# Nanobody replacements against a clostridial multidrug transporter

The target is a multidrug transporter from Clostridia, possibly a single domain of it: MSVADNVKEADWRLFRSRLPIWQEAYMERLNREYIALLSGTGSASEKFWELEKRMREDKRRGGVVMRMSRSDMELNLLSLLSDGVISIADLDGFSEELREKLAFVLWGRGDWDHGDS

The starting nanobody, numbered sequentially rather than by an antibody scheme: QVQLVESGGGSVQAGGSLRLSCAASGYIDDNNIVGWFRQAPGKEREGVAALMVFVGLTYYADSVKGRFTVSLDNAKNTVYLQMNSLKPEDTALYYCAASAEWRLGVLSRGVYDYWGQGTQVTVSA

Predicted starting complex, target first:
Amino acid sequence: MSVADNVKEADWRLFRSRLPIWQEAYMERLNREYIALLSGTGSASEKFWELEKRMREDKRRGGVVMRMSRSDMELNLLSLLSDGVISIADLDGFSEELREKLAFVLWGRGDWDHGDS
Amino acid sequence: QVQLVESGGGSVQAGGSLRLSCAASGYIDDNNIVGWFRQAPGKEREGVAALMVFVGLTYYADSVKGRFTVSLDNAKNTVYLQMNSLKPEDTALYYCAASAEWRLGVLSRGVYDYWGQGTQVTVSA
Repeated sequence: MSVADNVKEADWRLFRSRLPIWQEAYMERLNREYIALLSGTGSASEKFWELEKRMREDKRRGGVVMRMSRSDMELNLLSLLSDGVISIADLDGFSEELREKLAFVLWGRGDWDHGDS
Repeated sequence: QVQLVESGGGSVQAGGSLRLSCAASGYIDDNNIVGWFRQAPGKEREGVAALMVFVGLTYYADSVKGRFTVSLDNAKNTVYLQMNSLKPEDTALYYCAASAEWRLGVLSRGVYDYWGQGTQVTVSA
């Protein structure tokens, strides 16, 4: 039995519908950070190269680009949580089994999203 | 690799309709994003319509919303752009585009990895 066979259809449908919303919100946050960076102190050339570095790093995150498959859904959700794209609260509507599994894995890894602080 | 070939362009009077086709030679899967762009003489290439295959969501430029419809026929591996109520300002070279990865901002040309050669659409007053 493959990992894809263990993914609940309702969770998969919900993930597909929510991902664009989460990614758009995440990139809005990134854009605000870039504006703040460019508006801050420092020489023009220093800001230019800091922005280039930030964008190069940020564009690799699941909040910006993703390779989607049913079997990777849990790993993709973990990555989004770890990167602060979403929080556990954003998983409202997903199955309790999935929410508990993700919370447990993040607690065990120490990658817990601290967005409630 | 995906190779894209557009067809279906031509001349039409204002108010008319055309349907553009884009034949893909590679596999289009759920992660692909397909889009249509156009470039009028002296203007930048602009996004017109896009389809995020995985979620079935479509996006349209404000200038074409309600008049154009993008779709995909998986059996024929072909992307369509149905253009209704055509206006002279729709005159342009139309390009099909595809991205191998899931990305947002799908009306931005920077999202797309693969491009066709274009098909001309001319709308006379």

All structures and outcomes here are computed predictions, and no binding has been measured.

## CDR1 and CDR3 at the target's helix and loop

What does N31Y do in the binder's CDR1?

Result: The candidate ranks worse than the starting design, which remains the incumbent. Asn31 rests against target Arg67 and Met68 and hydrogen-bonds to the Met68 backbone. With tyrosine, no reliable pose emerges. A bulky ring probably cannot reproduce the short amide's bond.

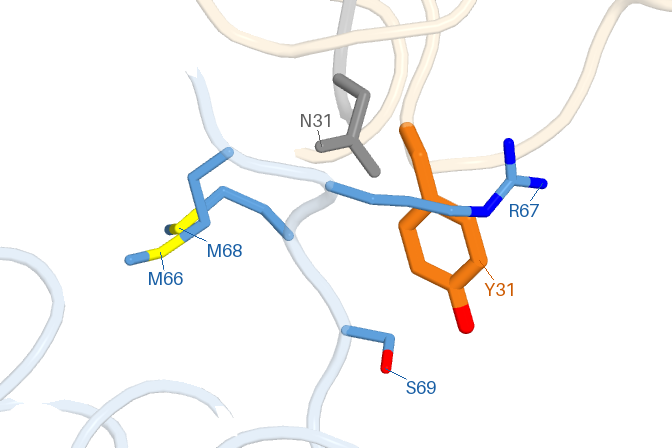
N31Y beside target Met66, Arg67, Met68 and Ser69, with the old side chain gray, the new one orange and target residues blue. The close-ups each come from a single predicted structure, whose polar contacts are dashed; a bond that most other predictions lack is treated as absent in the text.

How does I33A/V34L, further along CDR1, fare?

Result: It ranks better and becomes the incumbent. Neither position touches the target steadily before or after, so contacts do not explain the gain. Altered packing within the nanobody is possible, but neither replacement can be credited alone.

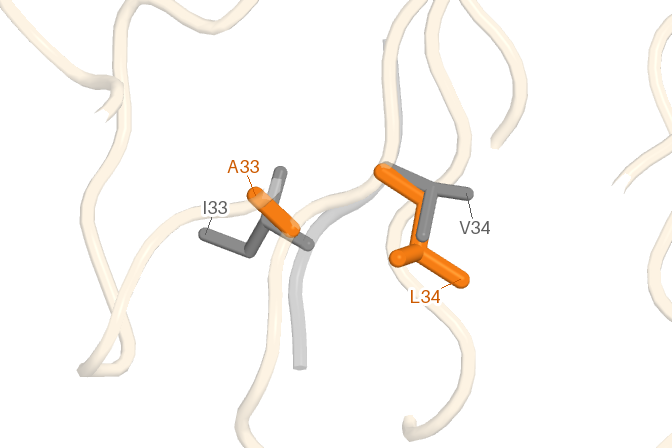
I33A/V34L, with no target residue near enough to draw.

What follows from W102V in CDR3?

Result: This candidate is expected to be a weaker binder and is dropped. Trp102 lies against target Leu19, Pro20, Met66 and Met68 and hydrogen-bonds to Gln23, bridging a helix and a loop. The valine variant cannot be placed with confidence, plausibly because valine lacks both the indole's breadth and its hydrogen-bond donor.

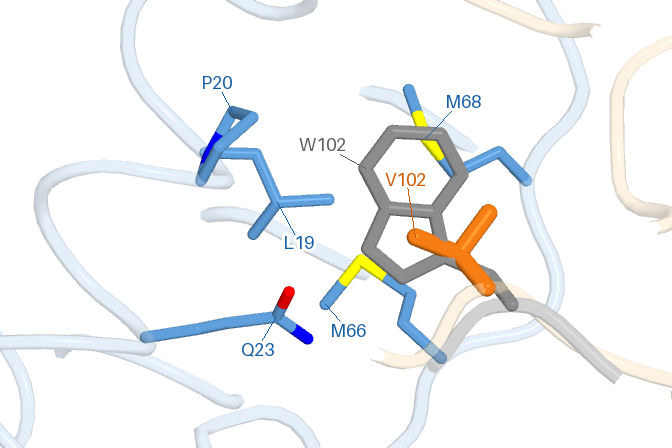
W102V among target Leu19, Pro20, Gln23, Met66 and Met68.

Where does N31M rank?

Result: It is inferior by the score, so Asn31 stays. The asparagine's contacts with target Arg67 and Met68 give way to an uncertain pose. Methionine is flexible but has no side-chain amide, which suggests that the bond to the Met68 backbone matters.

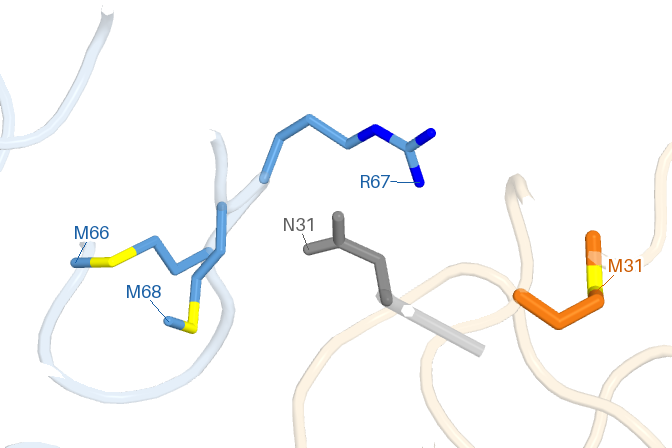
N31M laid onto the earlier design's pose, near target Met66, Arg67 and Met68.

What happens with L104F in CDR3?

Result: The candidate ranks far worse and is set aside. Leu104 sits against Pro20, Gln23, Glu24 and Met27 on the target helix, whereas the phenylalanine variant has no dependable pose. Both side chains are hydrophobic, so the ring's size or shape may be the problem.

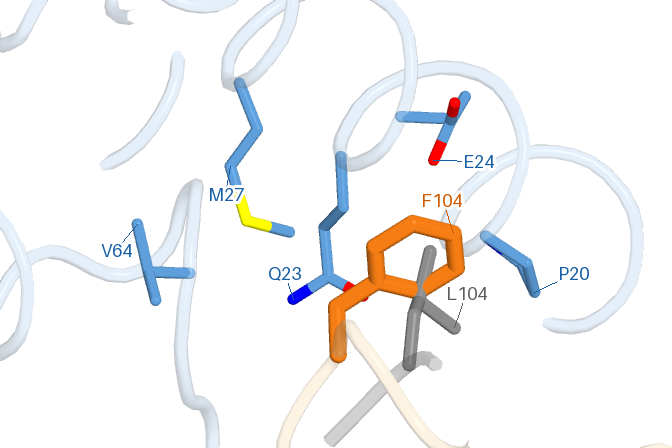
L104F with target Pro20, Gln23, Glu24, Met27 and Val64.

How does the CDR1 pair Y27R/N31E compare?

Result: It ranks worse, and neither replacement is kept. Binder Tyr27 only grazes target Arg67, while Asn31 meets both Arg67 and Met68. The new pose is uncertain. Arg27 might repel target Arg67, or Glu31 might fail to replace asparagine's backbone-directed bond, but their effects cannot be separated.

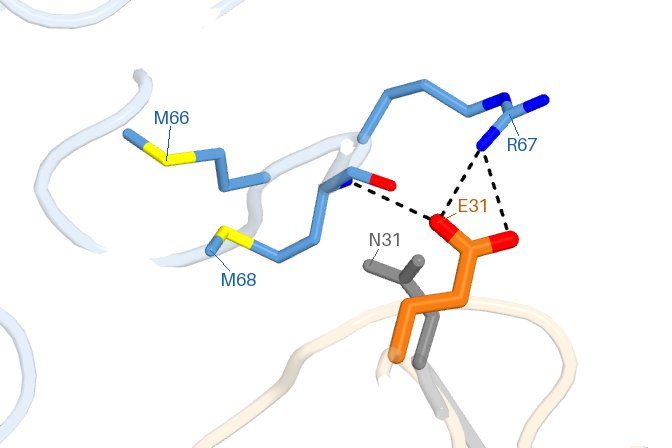
N31E near target Met66, Arg67 and Met68.

What is the effect of L104K?

Result: The candidate is expected to be a much weaker binder, so Leu104 remains. Leucine's fit along the target helix gives way to an unreliable pose. Lysine could in principle pair with target Glu24, but a long, charged chain probably sits poorly near Pro20 and Met27.

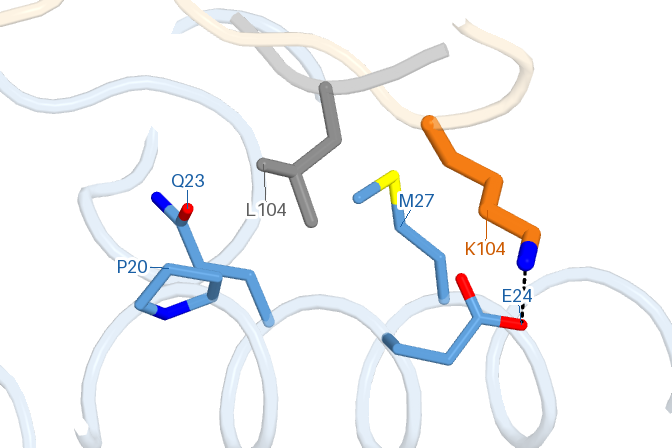
L104K beside target Pro20, Gln23, Glu24 and Met27.

And N31R, back in CDR1?

Result: By the score it is far inferior, and the incumbent stands. Where Asn31 bonds to the backbone of target Met68, the arginine variant yields no trustworthy placement. Excess length and repulsion from target Arg67 are both plausible causes.

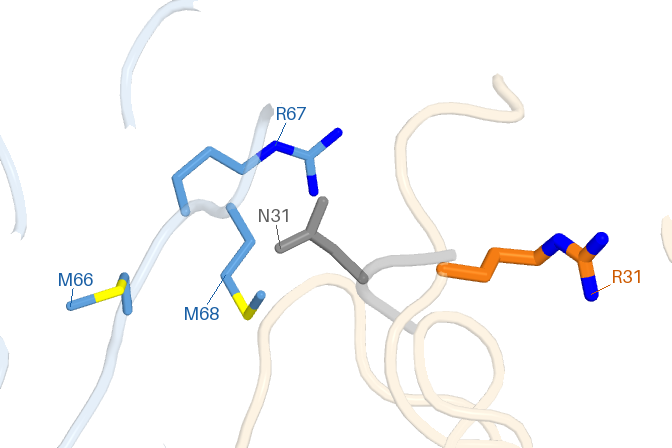
N31R laid onto the earlier design's pose, near target Met66, Arg67 and Met68.

## The base of CDR3

What does S99Q change?

Result: The candidate is superior by the score, and S99Q joins I33A/V34L in the incumbent. Neither serine nor glutamine makes steady target contact here, so the effect appears indirect, perhaps through loop shape.

Elsewhere, binder Asn31 gains a hydrogen bond to target Arg16, and binder Met52 settles against target Pro20. Target Arg67 loses its salt bridge with binder Asp29 and its contact with Asn31, while binder Trp102 stops packing against target Met66.

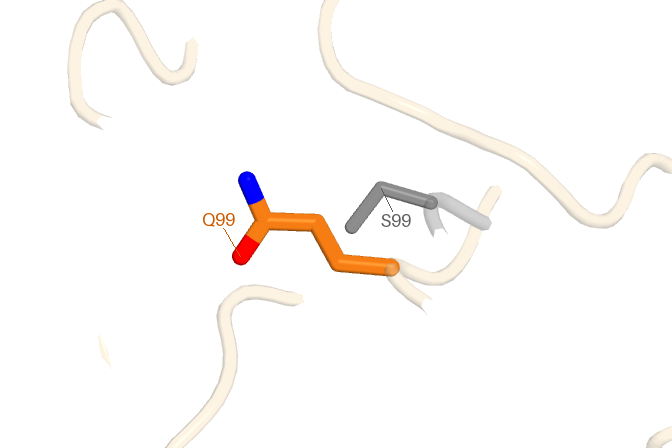
S99Q, with no target residue near enough to draw.

## Side chains facing the helix and loop

How does N31W/W102L, spanning CDR1 and CDR3, perform?

Result: It ranks worse and is not retained. Trp31 touches target Trp12, Arg16 and Met68 but lacks asparagine's hydrogen bonds to the latter two. Leu102 keeps contact with target Leu19 and Met68 and the backbone bond to Met66, yet loses Pro20 and the bond to Gln23. Losses at either position could explain the decline.

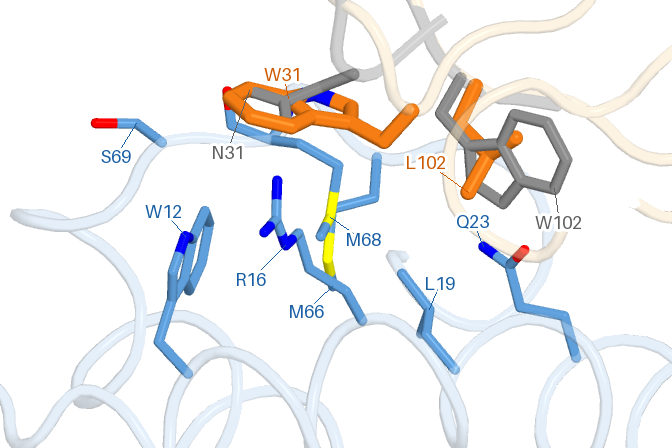
N31W/W102L with target Trp12, Arg16, Leu19, Gln23, Met66 and Met68.

What comes of L104P?

Result: This candidate is expected to be a stronger binder and takes over as incumbent. Leucine reaches target Pro20, Gln23, Glu24 and Met27, but proline touches only Gln23, so added contact cannot be the explanation. Proline restricts the backbone and may steady CDR3. Together with the phenylalanine and lysine results, this suggests a preference for a compact residue.

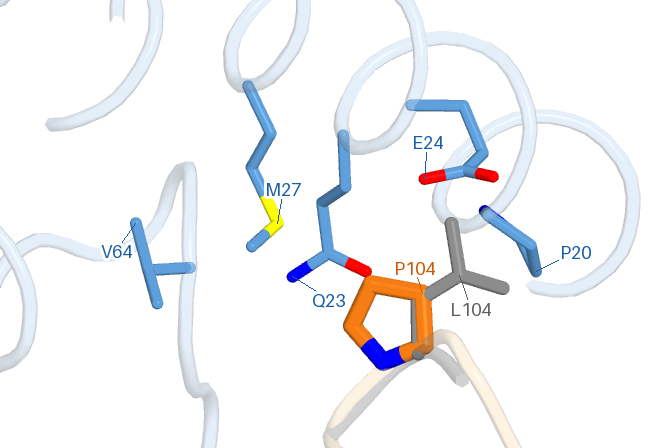
L104P with target Pro20, Gln23, Glu24, Met27 and Val64.

Where does D30G/R103I stand against the incumbent?

Result: It ranks far worse and is discarded. Binder position 30 has no steady target contact either way. Arg103 leans on target Val65, and isoleucine loses that contact. Binder Glu101 also leaves Val65, and Trp102 loses target Leu19 and its backbone bond to Met66, although Pro104 gains target Met27. CDR3 seems to shift away from the target loop, and glycine's flexibility in CDR1 may add to the cost.

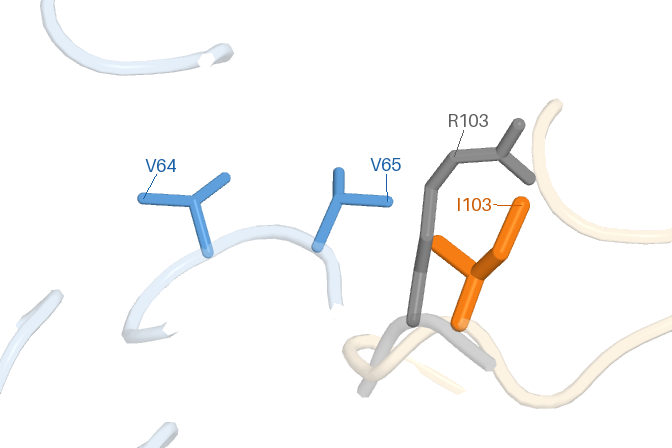
R103I beside target Val64 and Val65.

What about R103H alone?

Result: The candidate is inferior by the score, so Arg103 is kept. Histidine also loses target Val65, and binder Glu101 and Trp102 shed the same contacts as in the preceding candidate. Binder Asp30 gains a salt bridge with target Arg16 and Pro104 reaches target Met27, apparently without compensating. Arginine's long chain may help seat CDR3 against the target loop in a way that shorter side chains do not.

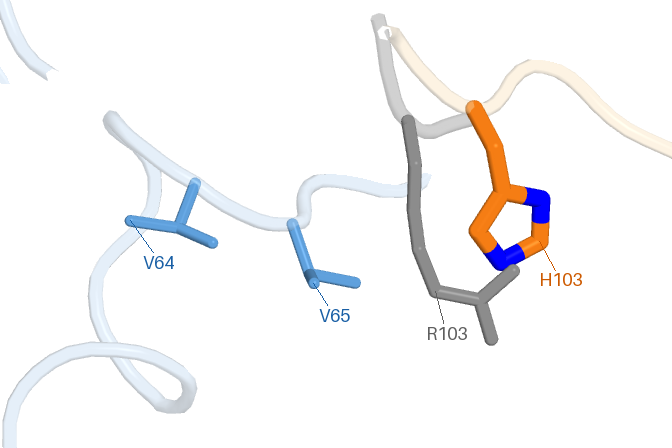
R103H beside target Val64 and Val65.

How does N31M fare with Gln99 and Pro104 in the binder?

Result: It is expected to be a much weaker binder, and Asn31 stays. Methionine touches target Arg16 and Met68 but makes neither of asparagine's hydrogen bonds to them. Since the neighbors are the same, the missing polar bonds are the likely cause.

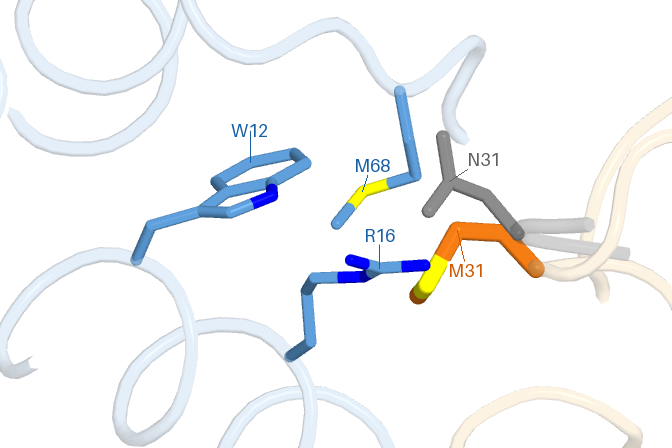
N31M with target Trp12, Arg16 and Met68.

What does E101L do in CDR3?

Result: The candidate ranks better and becomes the incumbent. Glu101 contacts target Val65, and leucine keeps that contact while adding Arg67. A nonpolar side chain plausibly suits the valine and the hydrocarbon stretch of the arginine, with which glutamate makes no salt bridge.

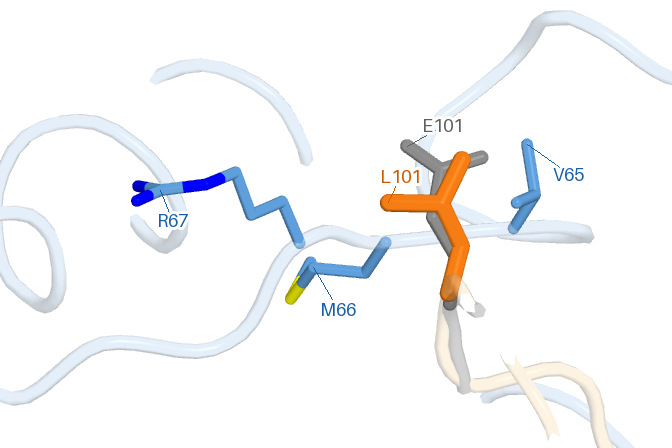
E101L beside target Val65, Met66 and Arg67.

## The whole interface

The best design carries I33A/V34L/S99Q/E101L/L104P, ranks far better than the start and has a confidently predicted interface: QVQLVESGGGSVQAGGSLRLSCAASGYIDDNNALGWFRQAPGKEREGVAALMVFVGLTYYADSVKGRFTVSLDNAKNTVYLQMNSLKPEDTALYYCAAQALWRPGVLSRGVYDYWGQGTQVTVSA

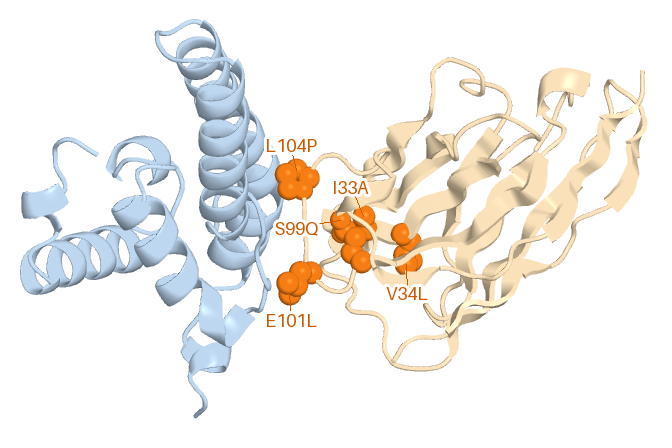
The final complex, with the target pale blue, the binder pale orange and side chains that differ from the start as orange spheres.

The predictions favor a binder that spans the target's helix and its Val65 to Met68 loop. Binder position 31 suits a short amide, asparagine, bonding to target Arg16 and the Met68 backbone. Position 102 suits tryptophan, which covers target Pro20 and Met68, bonds to Gln23 and pairs its backbone with that of Met66.

Around these, the predictions favor nonpolar Leu101 against target Val65 and Arg67, long Arg103 against Val65, and compact Pro104 at Gln23. In CDR2, Met52 meets target Pro20 and Phe54 meets Arg13 and Arg16, though alternatives there are untested. Gln99 and the Ala33/Leu34 pair appear to help without steady target contact.

The modelled results argue against larger side chains at binder position 31, smaller aliphatic ones at 102, shorter ones at 103, and phenylalanine or lysine at 104.